The target is the hydrogenase 3 maturation endopeptidase HyCI from Methanogenium: MKLLLGVGNTMLGDDGIGPWMAERIKNCPGWHAEDCGTAPENFTGVVRKMQPRLLVIVDAADMRLTPGEFRKILPDSVGQAGFDTHSLPLTHIIGYLRENMPEMPEILLIGIQPGPVTFTDVVSAPVIRGGEEVAEMLCNGKEAQIPEYIPKQEE

The starting design is an 83-residue minibinder: LAALIAAVESGRITFREFLEELRRQLPEMRDNPDFRRLYRRAEAALEEMERLGYAPEEEDNIIRQFVEAFVFTVAQHEARRRQ

A model of the two together, with the target as the first chain:
């Protein structure tokens, strides 16, 4: 059983890619999804109840890439990845799950690079293409092939 | 603006009171098309939440999203004025 938490603000254009993914992944057998908006901390009860083997959290992240590019982000690199909104205390959520789950799921954090800020409920075409590619990889069990975020420490 | 955000986030004012005060305190934003679009959407969302009786945590999530979007609109407006 696999669970996707889509995180983001649907009123800020590309920052809505996480909630978009939550709706998109419902087409994939074996997946459940929640649109968390900007409050993923409110969904730890769903994670405990479902006890997924894989927990995927998707949000927009400024990784200094081309819009629509995506990376999996190791928990130790969360502070260096530029997750938009600053609404996601991922280390606190992971810590809560570690203390309260009978078995810890595999946790996969995926950042998708947004384009410039807009004030619409429409995700831009490049970011939709990135989200669709991520959804296809997840749907086919190819999450291991998602490239890893490697912070650049030059300046 | 920071005081107004703190007031709505702490519950000292309602979201409706927040919206009314935001328009009053930022008259230069009344002609900003992004601000106007967000404001109209926030009013519609408030009416829907009142009519349908959203759970408190659902309401707070939506309010937080609007607050963030308004803060960003104001910040972008200020940045353009300095150009």
């Amino acid at each position: 059983m696999k669970l996707l938490l889509g995180v983001g603000n649907t009123m800020l254009g590309d920052d809505g890619i996480g909630p978009w993914m939550a709706e998109r992944i419902k087409n994939c057998p074996g997946w459940h999804a929640e649109d968390c908006g900007t409050a993923p901390e409110n969904f730890t009860g769903v994670v405990r109840k479902m006890q997924p083997r894989l927990l995927v959290i998707v949000d927009a992240a400024d990784m200094r890439l081309t819009p629509g590019e995506f990376r999996k982000i190791l928990p130790d690199s969360v502070g260096q990845a530029g997750f938009d909104t600053h609404s996601l205390p991922l280390t606190h959520i992971i810590g809560y799950l570690r203390e309260n789950m009978p078995e810890m799921p595999e946790i996969l954090l995926i950042g998708i690079q947004p384009g410039p800020v807009t004030f619409t409920d429409v995700v831009s075409a490049p970011v939709i293409r990135g989200g669709e590619e991520v959804a296809e990889m997840l749907c086919n069990g190819k999450e291991a092939q998602i490239p890893e975020y490697i912070p650049k420490q030059e300046e | 603006l920071a005081a107004l955000i703190a007031a709505v986030e702490s519950g000292r004012i309602t979201f409706r009171e927040f919206l009314e005060e935001l328009r009053r305190q930022l008259p230069e934003m009344r002609d900003n098309p992004d601000f106007r679009r967000l404001y109209r959407r926030a009013e519609a969302a408030l009416e829907e939440m009142e009519r349908l009786g959203y759970a408190p945590e659902e309401e707070d999530n939506i309010i937080r999203q609007f607050v963030e979007a308004f803060v960003f609109t104001v910040a972008q407006h200020e940045a353009r004025r300095r150009q």

The site consists mainly of target loops bearing Asn9 to Leu12, Cys36 to Ala39, and Val117 to Asp121. The binder lays helix 4 across them, while helix 3 reaches target Phe119 and Asp121. All structures and outcomes here are computed, and none has been checked by experiment.

The first design makes F66Y, A69V and F72V in helix 4, where Phe66 rests on target Met11, Ala69 on Leu12, and Phe72 on Leu12 and Phe119. The combination is predicted to be beneficial and becomes the current lead. The old partners are kept, and Val69 also reaches target Met11, perhaps filling space that alanine leaves empty. Binder Arg37 gains a hydrogen bond to the target's Phe119 backbone, although binder Gln65 loses its bonds to Thr10.

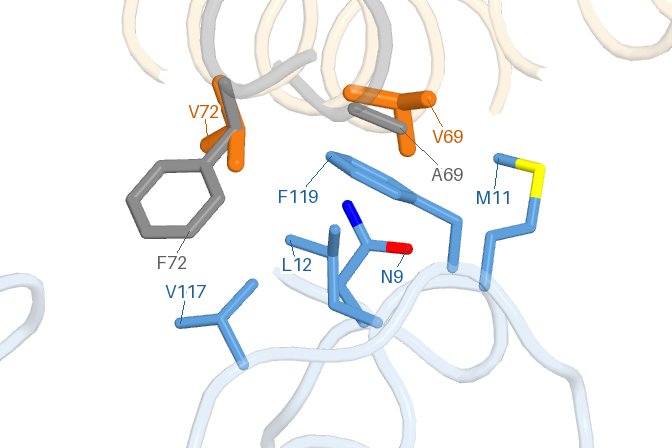
A69V and F72V near target Met11, Leu12 and Phe119, with old side chains in gray, new ones in orange and target residues in blue. Here and below, any dashes link polar atoms that lie close in one sampled model; the text goes by what most predictions agree on, which may be fewer bonds.

E57R, V72Y and Q76S alter the two ends of the helix 4 contact surface. Glu57 touches target Asn42, Val72 meets Leu12 and Phe119, and Gln76 lies against Phe119. The predicted effect is deleterious. Arg57 hydrogen-bonds to target Asn42, but Tyr72 trades Leu12 for Val117 and Ser76 only grazes Phe119. Binder Arg41 also loses its contact with Met11 and its salt bridge to Asp121, losses that may outweigh the new bond.

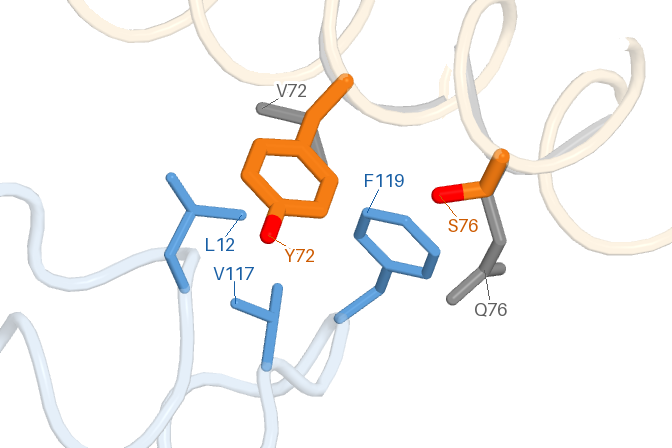
V72Y and Q76S with target Leu12, Val117 and Phe119.

E57V and Y66W replace the binder residues that touch target Asn42 and Met11, respectively. This pair is predicted to be deleterious. Val57 hardly reaches Asn42, while Trp66 stays on Met11. Binder Arg37 and Arg41 lose their polar links to the target, suggesting that the larger indole disturbs neighboring helix 3.

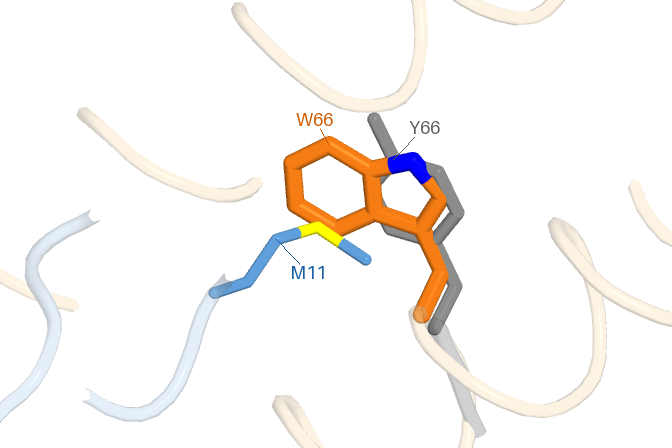
Y66W beside target Met11.

The next design combines D34I, N61F and V72F. In the current lead, Asp34 and Val72 flank target Phe119, and Asn61 hydrogen-bonds to the backbone of target Cys36 and Thr38. The prediction is strongly deleterious, with no reliable binding pose. Phe72 is accommodated in the starting design, so suspicion falls more on the other two, particularly Phe61, whose ring cannot replace the amide's hydrogen bonds.

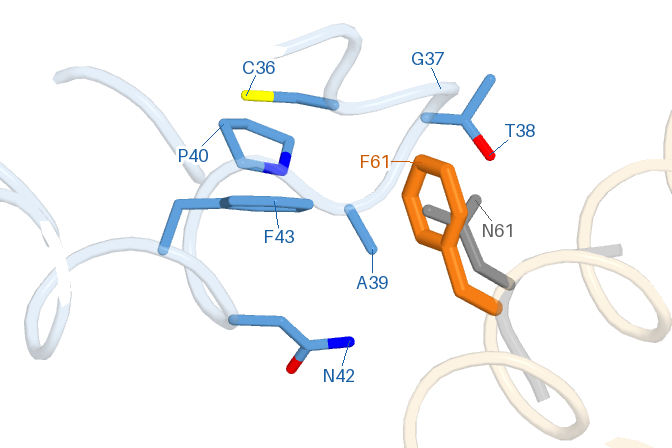
N61F overlaid on the lead's pose, near target Cys36, Thr38 and Ala39.

V69M and T73L lie one helical turn apart, with Val69 against target Met11 and Leu12 and Thr73 against Phe119. Together they are predicted to be strongly deleterious. The binder can no longer be placed with confidence, so no contacts explain the result. Longer side chains may hold the helix away from the target.

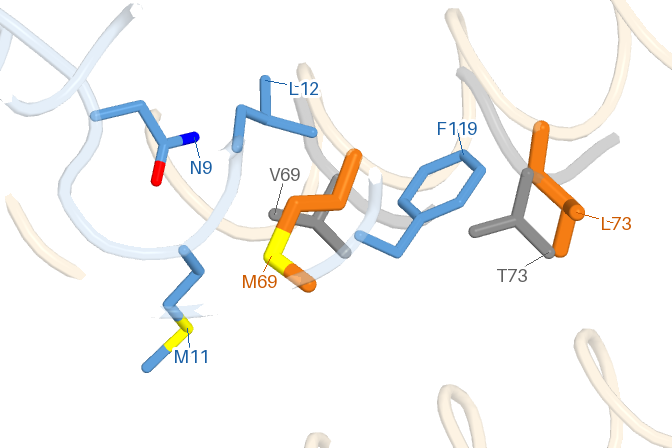
V69M and T73L with target Met11, Leu12 and Phe119.

R64A and T73V change Arg64, which forms a salt bridge with target Glu41, and Thr73, which contacts Phe119. This design is predicted to be strongly beneficial and becomes the current lead. Ala64 gives up the salt bridge and only brushes target Thr38. Val73 stays on Phe119, which gains side-chain contact with binder Arg37 and Val69 as Val72 shifts to target Val117 and Gln76 leaves the ring. Exchanging threonine's hydroxyl for a methyl plausibly suits the aromatic surface, although the two substitutions cannot be credited separately.

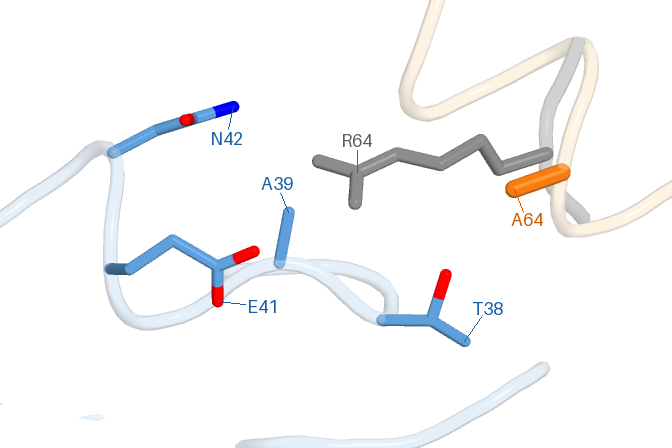
R64A near target Thr38, Ala39, Glu41 and Asn42.

In the design carrying L38M and N61I, the replaced Leu38 of helix 3 contacts target Phe119, while Asn61 bonds to the backbone of target Cys36 and Thr38 and to the Thr38 side chain. The outcome is predicted to be deleterious. Met38 keeps Phe119 and adds Met11, but Ile61 makes only a glancing contact with target Asn42. Losing the asparagine's hydrogen bonds is the likelier cost.

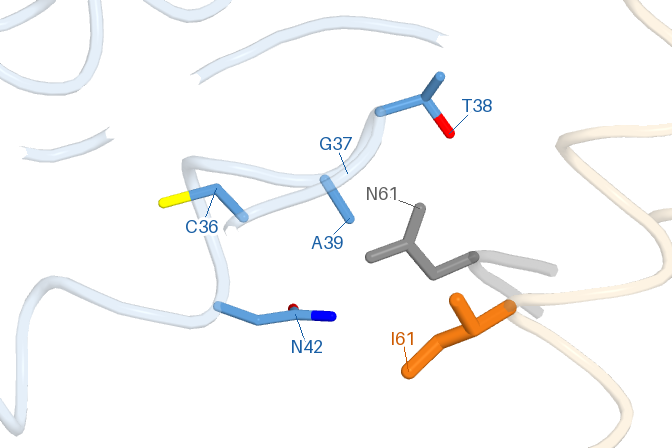
N61I with target Cys36, Thr38, Ala39 and Asn42.

N61V changes the same hydrogen-bonding residue, this time with V73I at the contact with target Phe119. A deleterious effect is predicted. Ile73 retains Phe119 and Val61 touches target Ala39, but the hydrogen bonds disappear, as does the packing of binder Glu57 against Asn42. This loop appears to need a polar partner.

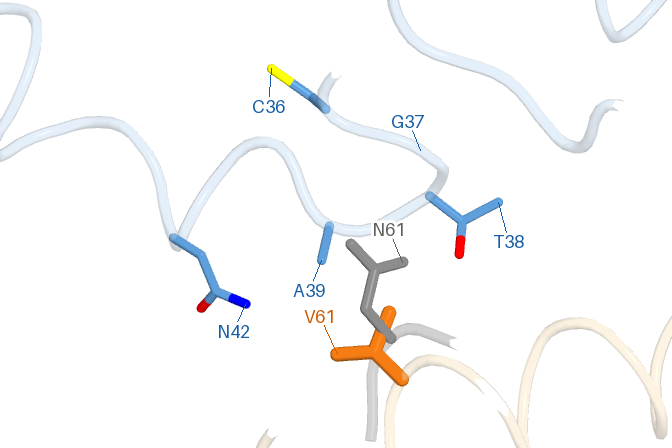
N61V with target Cys36, Thr38, Ala39 and Asn42.

E57S, Y66W and V69S follow. Glu57 contacts target Asn42, Tyr66 covers Met11, and Val69 sits among Met11, Leu12 and Phe119. The set is predicted to be strongly deleterious and yields no dependable pose. Trp66 still allows a pose in an earlier design, so a small, polar serine at the center of the hydrophobic patch is a plausible contributor.

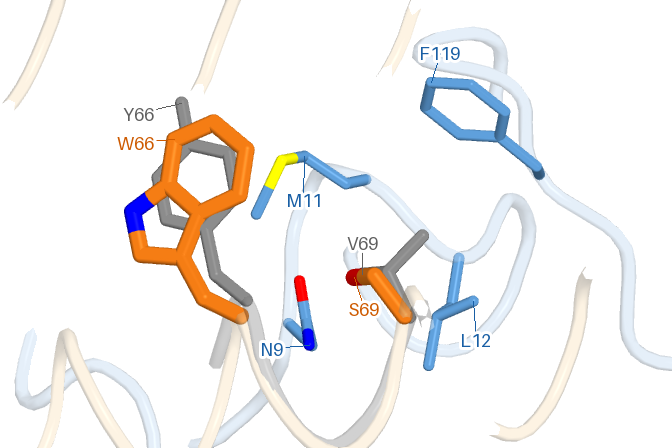
V69S and Y66W overlaid on the lead's pose, near target Met11, Leu12 and Phe119.

V72L and V73W enlarge two valines, the first touching target Leu12 and Val117 and the second Phe119. Their joint effect is predicted to be deleterious. Both new side chains reach Phe119, but binder Asp34, Arg37 and Leu38 all lose it. Added bulk on helix 4 seems to displace helix 3 from the ring.

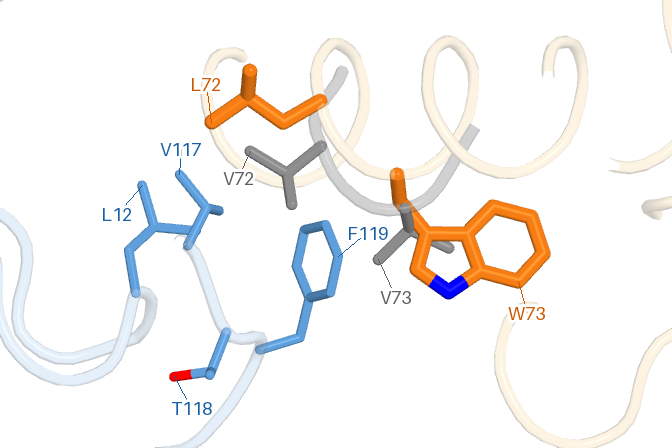
V72L and V73W with target Leu12, Val117 and Phe119.

V72L and V73F alter the same valines, joined by R41F, where the arginine touches target Met11 and pairs with Asp121. Here the prediction is strongly deleterious. Phe41 keeps Met11 but cannot form the salt bridge. Leu72 and Phe73 contact target Phe119 while binder Asp34, Arg37 and Val69 lose it, so crowding and the missing charge pair may both contribute.

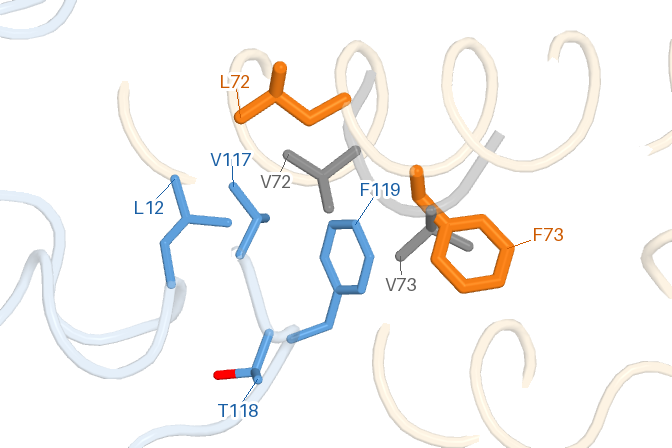
V72L and V73F with target Leu12, Val117 and Phe119.

Another design carries E57L, Q65E and Y66Q. Glu57 meets target Asn42 and Tyr66 meets Met11, while Gln65 lies against Asn9 and Thr38, with a backbone hydrogen bond to Asn9. These substitutions are predicted to be strongly deleterious, leaving the pose undetermined. Possible causes include partly burying a charge at position 65 and removing the aromatic cover from Met11.

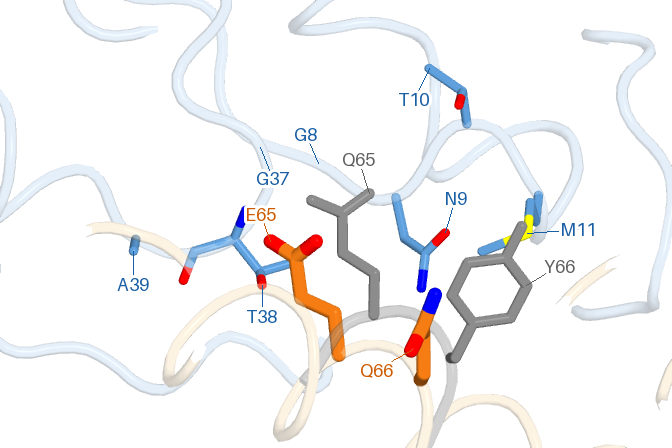
Q65E and Y66Q overlaid on the lead's pose, near target Asn9, Met11 and Thr38.

R37Q, V73E and Q76M surround one target loop, where Arg37 and Val73 contact Phe119 and Gln76 hydrogen-bonds to the Val117 backbone. The predicted result is strongly deleterious, and no credible complex emerges. A carboxylate at position 73 is probably a poor match for the phenyl ring, and methionine cannot reproduce the glutamine's bond.

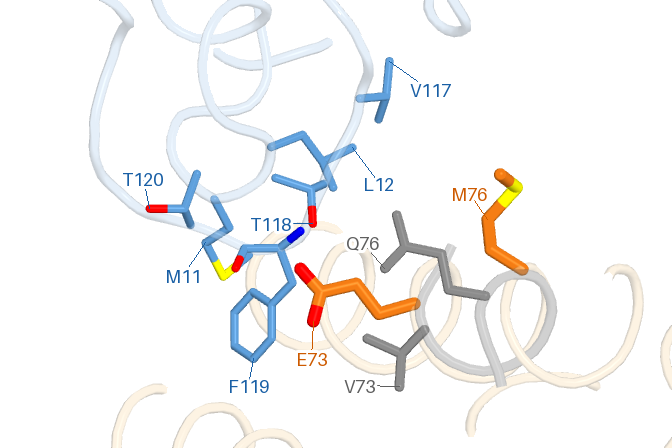
Q76M and V73E overlaid on the lead's pose, near target Val117 and Phe119.

N61Q lengthens the amide that binds target Cys36 and Thr38, and V69T adds a hydroxyl where valine meets Met11, Leu12 and Phe119. The pair is predicted to be deleterious. Thr69 preserves those contacts and gains a hydrogen bond to target Asn9, whereas Gln61 keeps only the Cys36 bond. Asparagine's length may matter as well as its polarity, though the hydroxyl in a hydrophobic patch could also carry a cost.

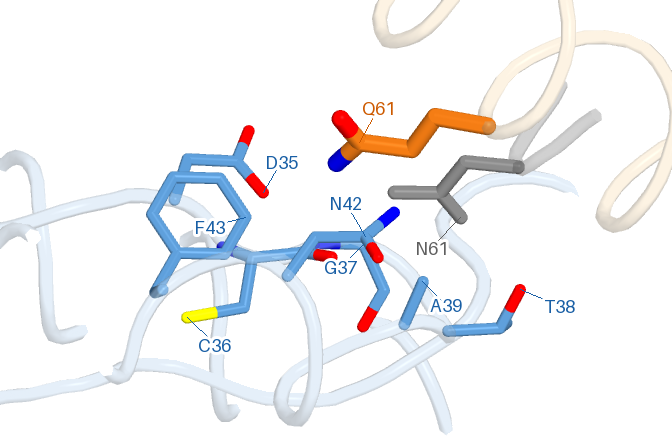
N61Q with target Cys36, Thr38 and Ala39.

R41F and Y66H change two binder residues that contact target Met11, the arginine also pairing with Asp121. This combination is predicted to be strongly deleterious, with no trustworthy placement of the binder. The salt bridge is necessarily lost, and the smaller, more polar histidine may cover methionine less well.

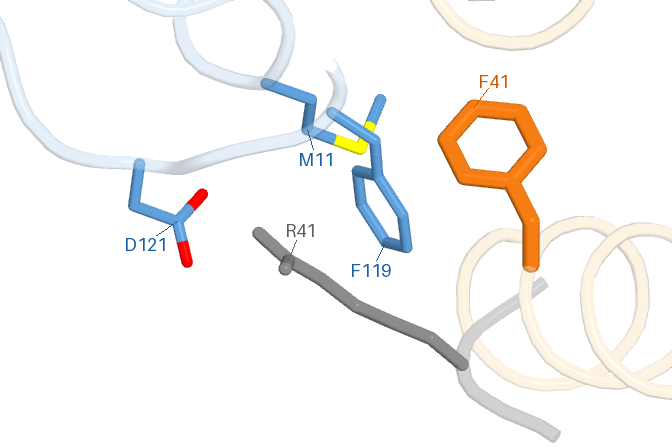
R41F overlaid on the lead's pose, near target Met11, Phe119 and Asp121.

D34E accompanies E68I. Asp34 touches target Phe119, while Glu68 hydrogen-bonds to target Asn9, rests against Leu12 and lies near the like charge of Asp15. A strongly deleterious effect is predicted. Glu34 retains Phe119, but Ile68 scarcely meets Asn9 or Leu12. The glutamate's bond and packing appear to be worth more than relief from charge repulsion.

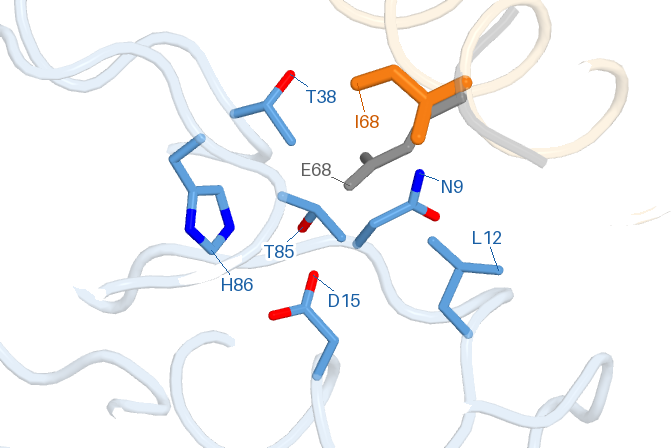
E68I with target Asn9, Leu12 and Asp15.

D34S and Y66W replace residues contacting target Phe119 and Met11, respectively. The design is predicted to be strongly deleterious. Ser34 has no stable contact, and although Trp66 remains on Met11, binder Arg37 loses Phe119 and Arg41 loses both Met11 and Asp121. The same Arg41 losses accompany Y66W earlier, supporting the inference that tryptophan unsettles helix 3.

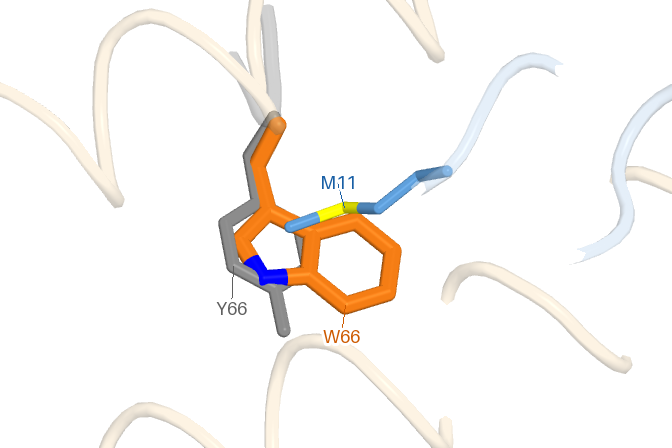
Y66W beside target Met11.

L38F and R41N both fall in helix 3, where Leu38 contacts target Phe119 and Arg41 engages Met11 and Asp121. The substitutions are predicted to be deleterious. Phe38 maintains the Phe119 contact, but Asn41 merely skims that ring. A short, neutral side chain apparently cannot supply arginine's reach or charge.

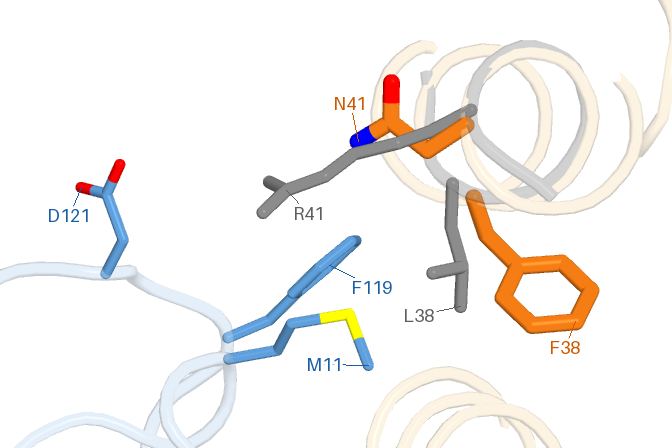
R41N and L38F with target Met11, Phe119 and Asp121.

The best design overall carries R64A, F66Y, A69V, F72V and T73V. Its interface is modelled with confidence and is predicted to be much better than that of the starting design. Its sequence is: LAALIAAVESGRITFREFLEELRRQLPEMRDNPDFRRLYRRAEAALEEMERLGYAPEEEDNIIAQYVEVFVVVVAQHEARRRQ

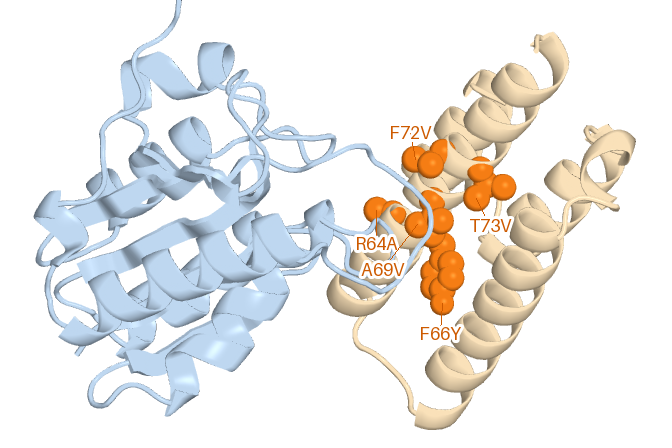
The final complex, with the target in pale blue, the binder in pale orange and side chains that differ from the start as orange spheres.

For this target, the predictions favor compact hydrophobic side chains over the patch formed by Met11, Leu12, Val117 and Phe119. Valines at binder positions 69, 72 and 73 serve this role, with Tyr66 covering target Met11 and leaving room for binder Asp34, Arg37 and Leu38 to close around Phe119. Around this core, they favor binder Asn61 for the target's Cys36 to Thr38 loop, Gln65 and Glu68 for Asn9, Glu57 for Asn42, Gln76 for the Val117 backbone, and Arg41 for Asp121. Binder position 64 can be as small as alanine, and its salt bridge appears dispensable.

The predictions disfavor added bulk at binder positions 69, 72 and 73, tryptophan or a more polar residue at 66, serine at 69, charge at 73, and replacement of Asn61, Glu68 or Arg41. Because every design changes several residues at once, these preferences are inferences, best supported where a pattern recurs, as at positions 41, 61 and 66.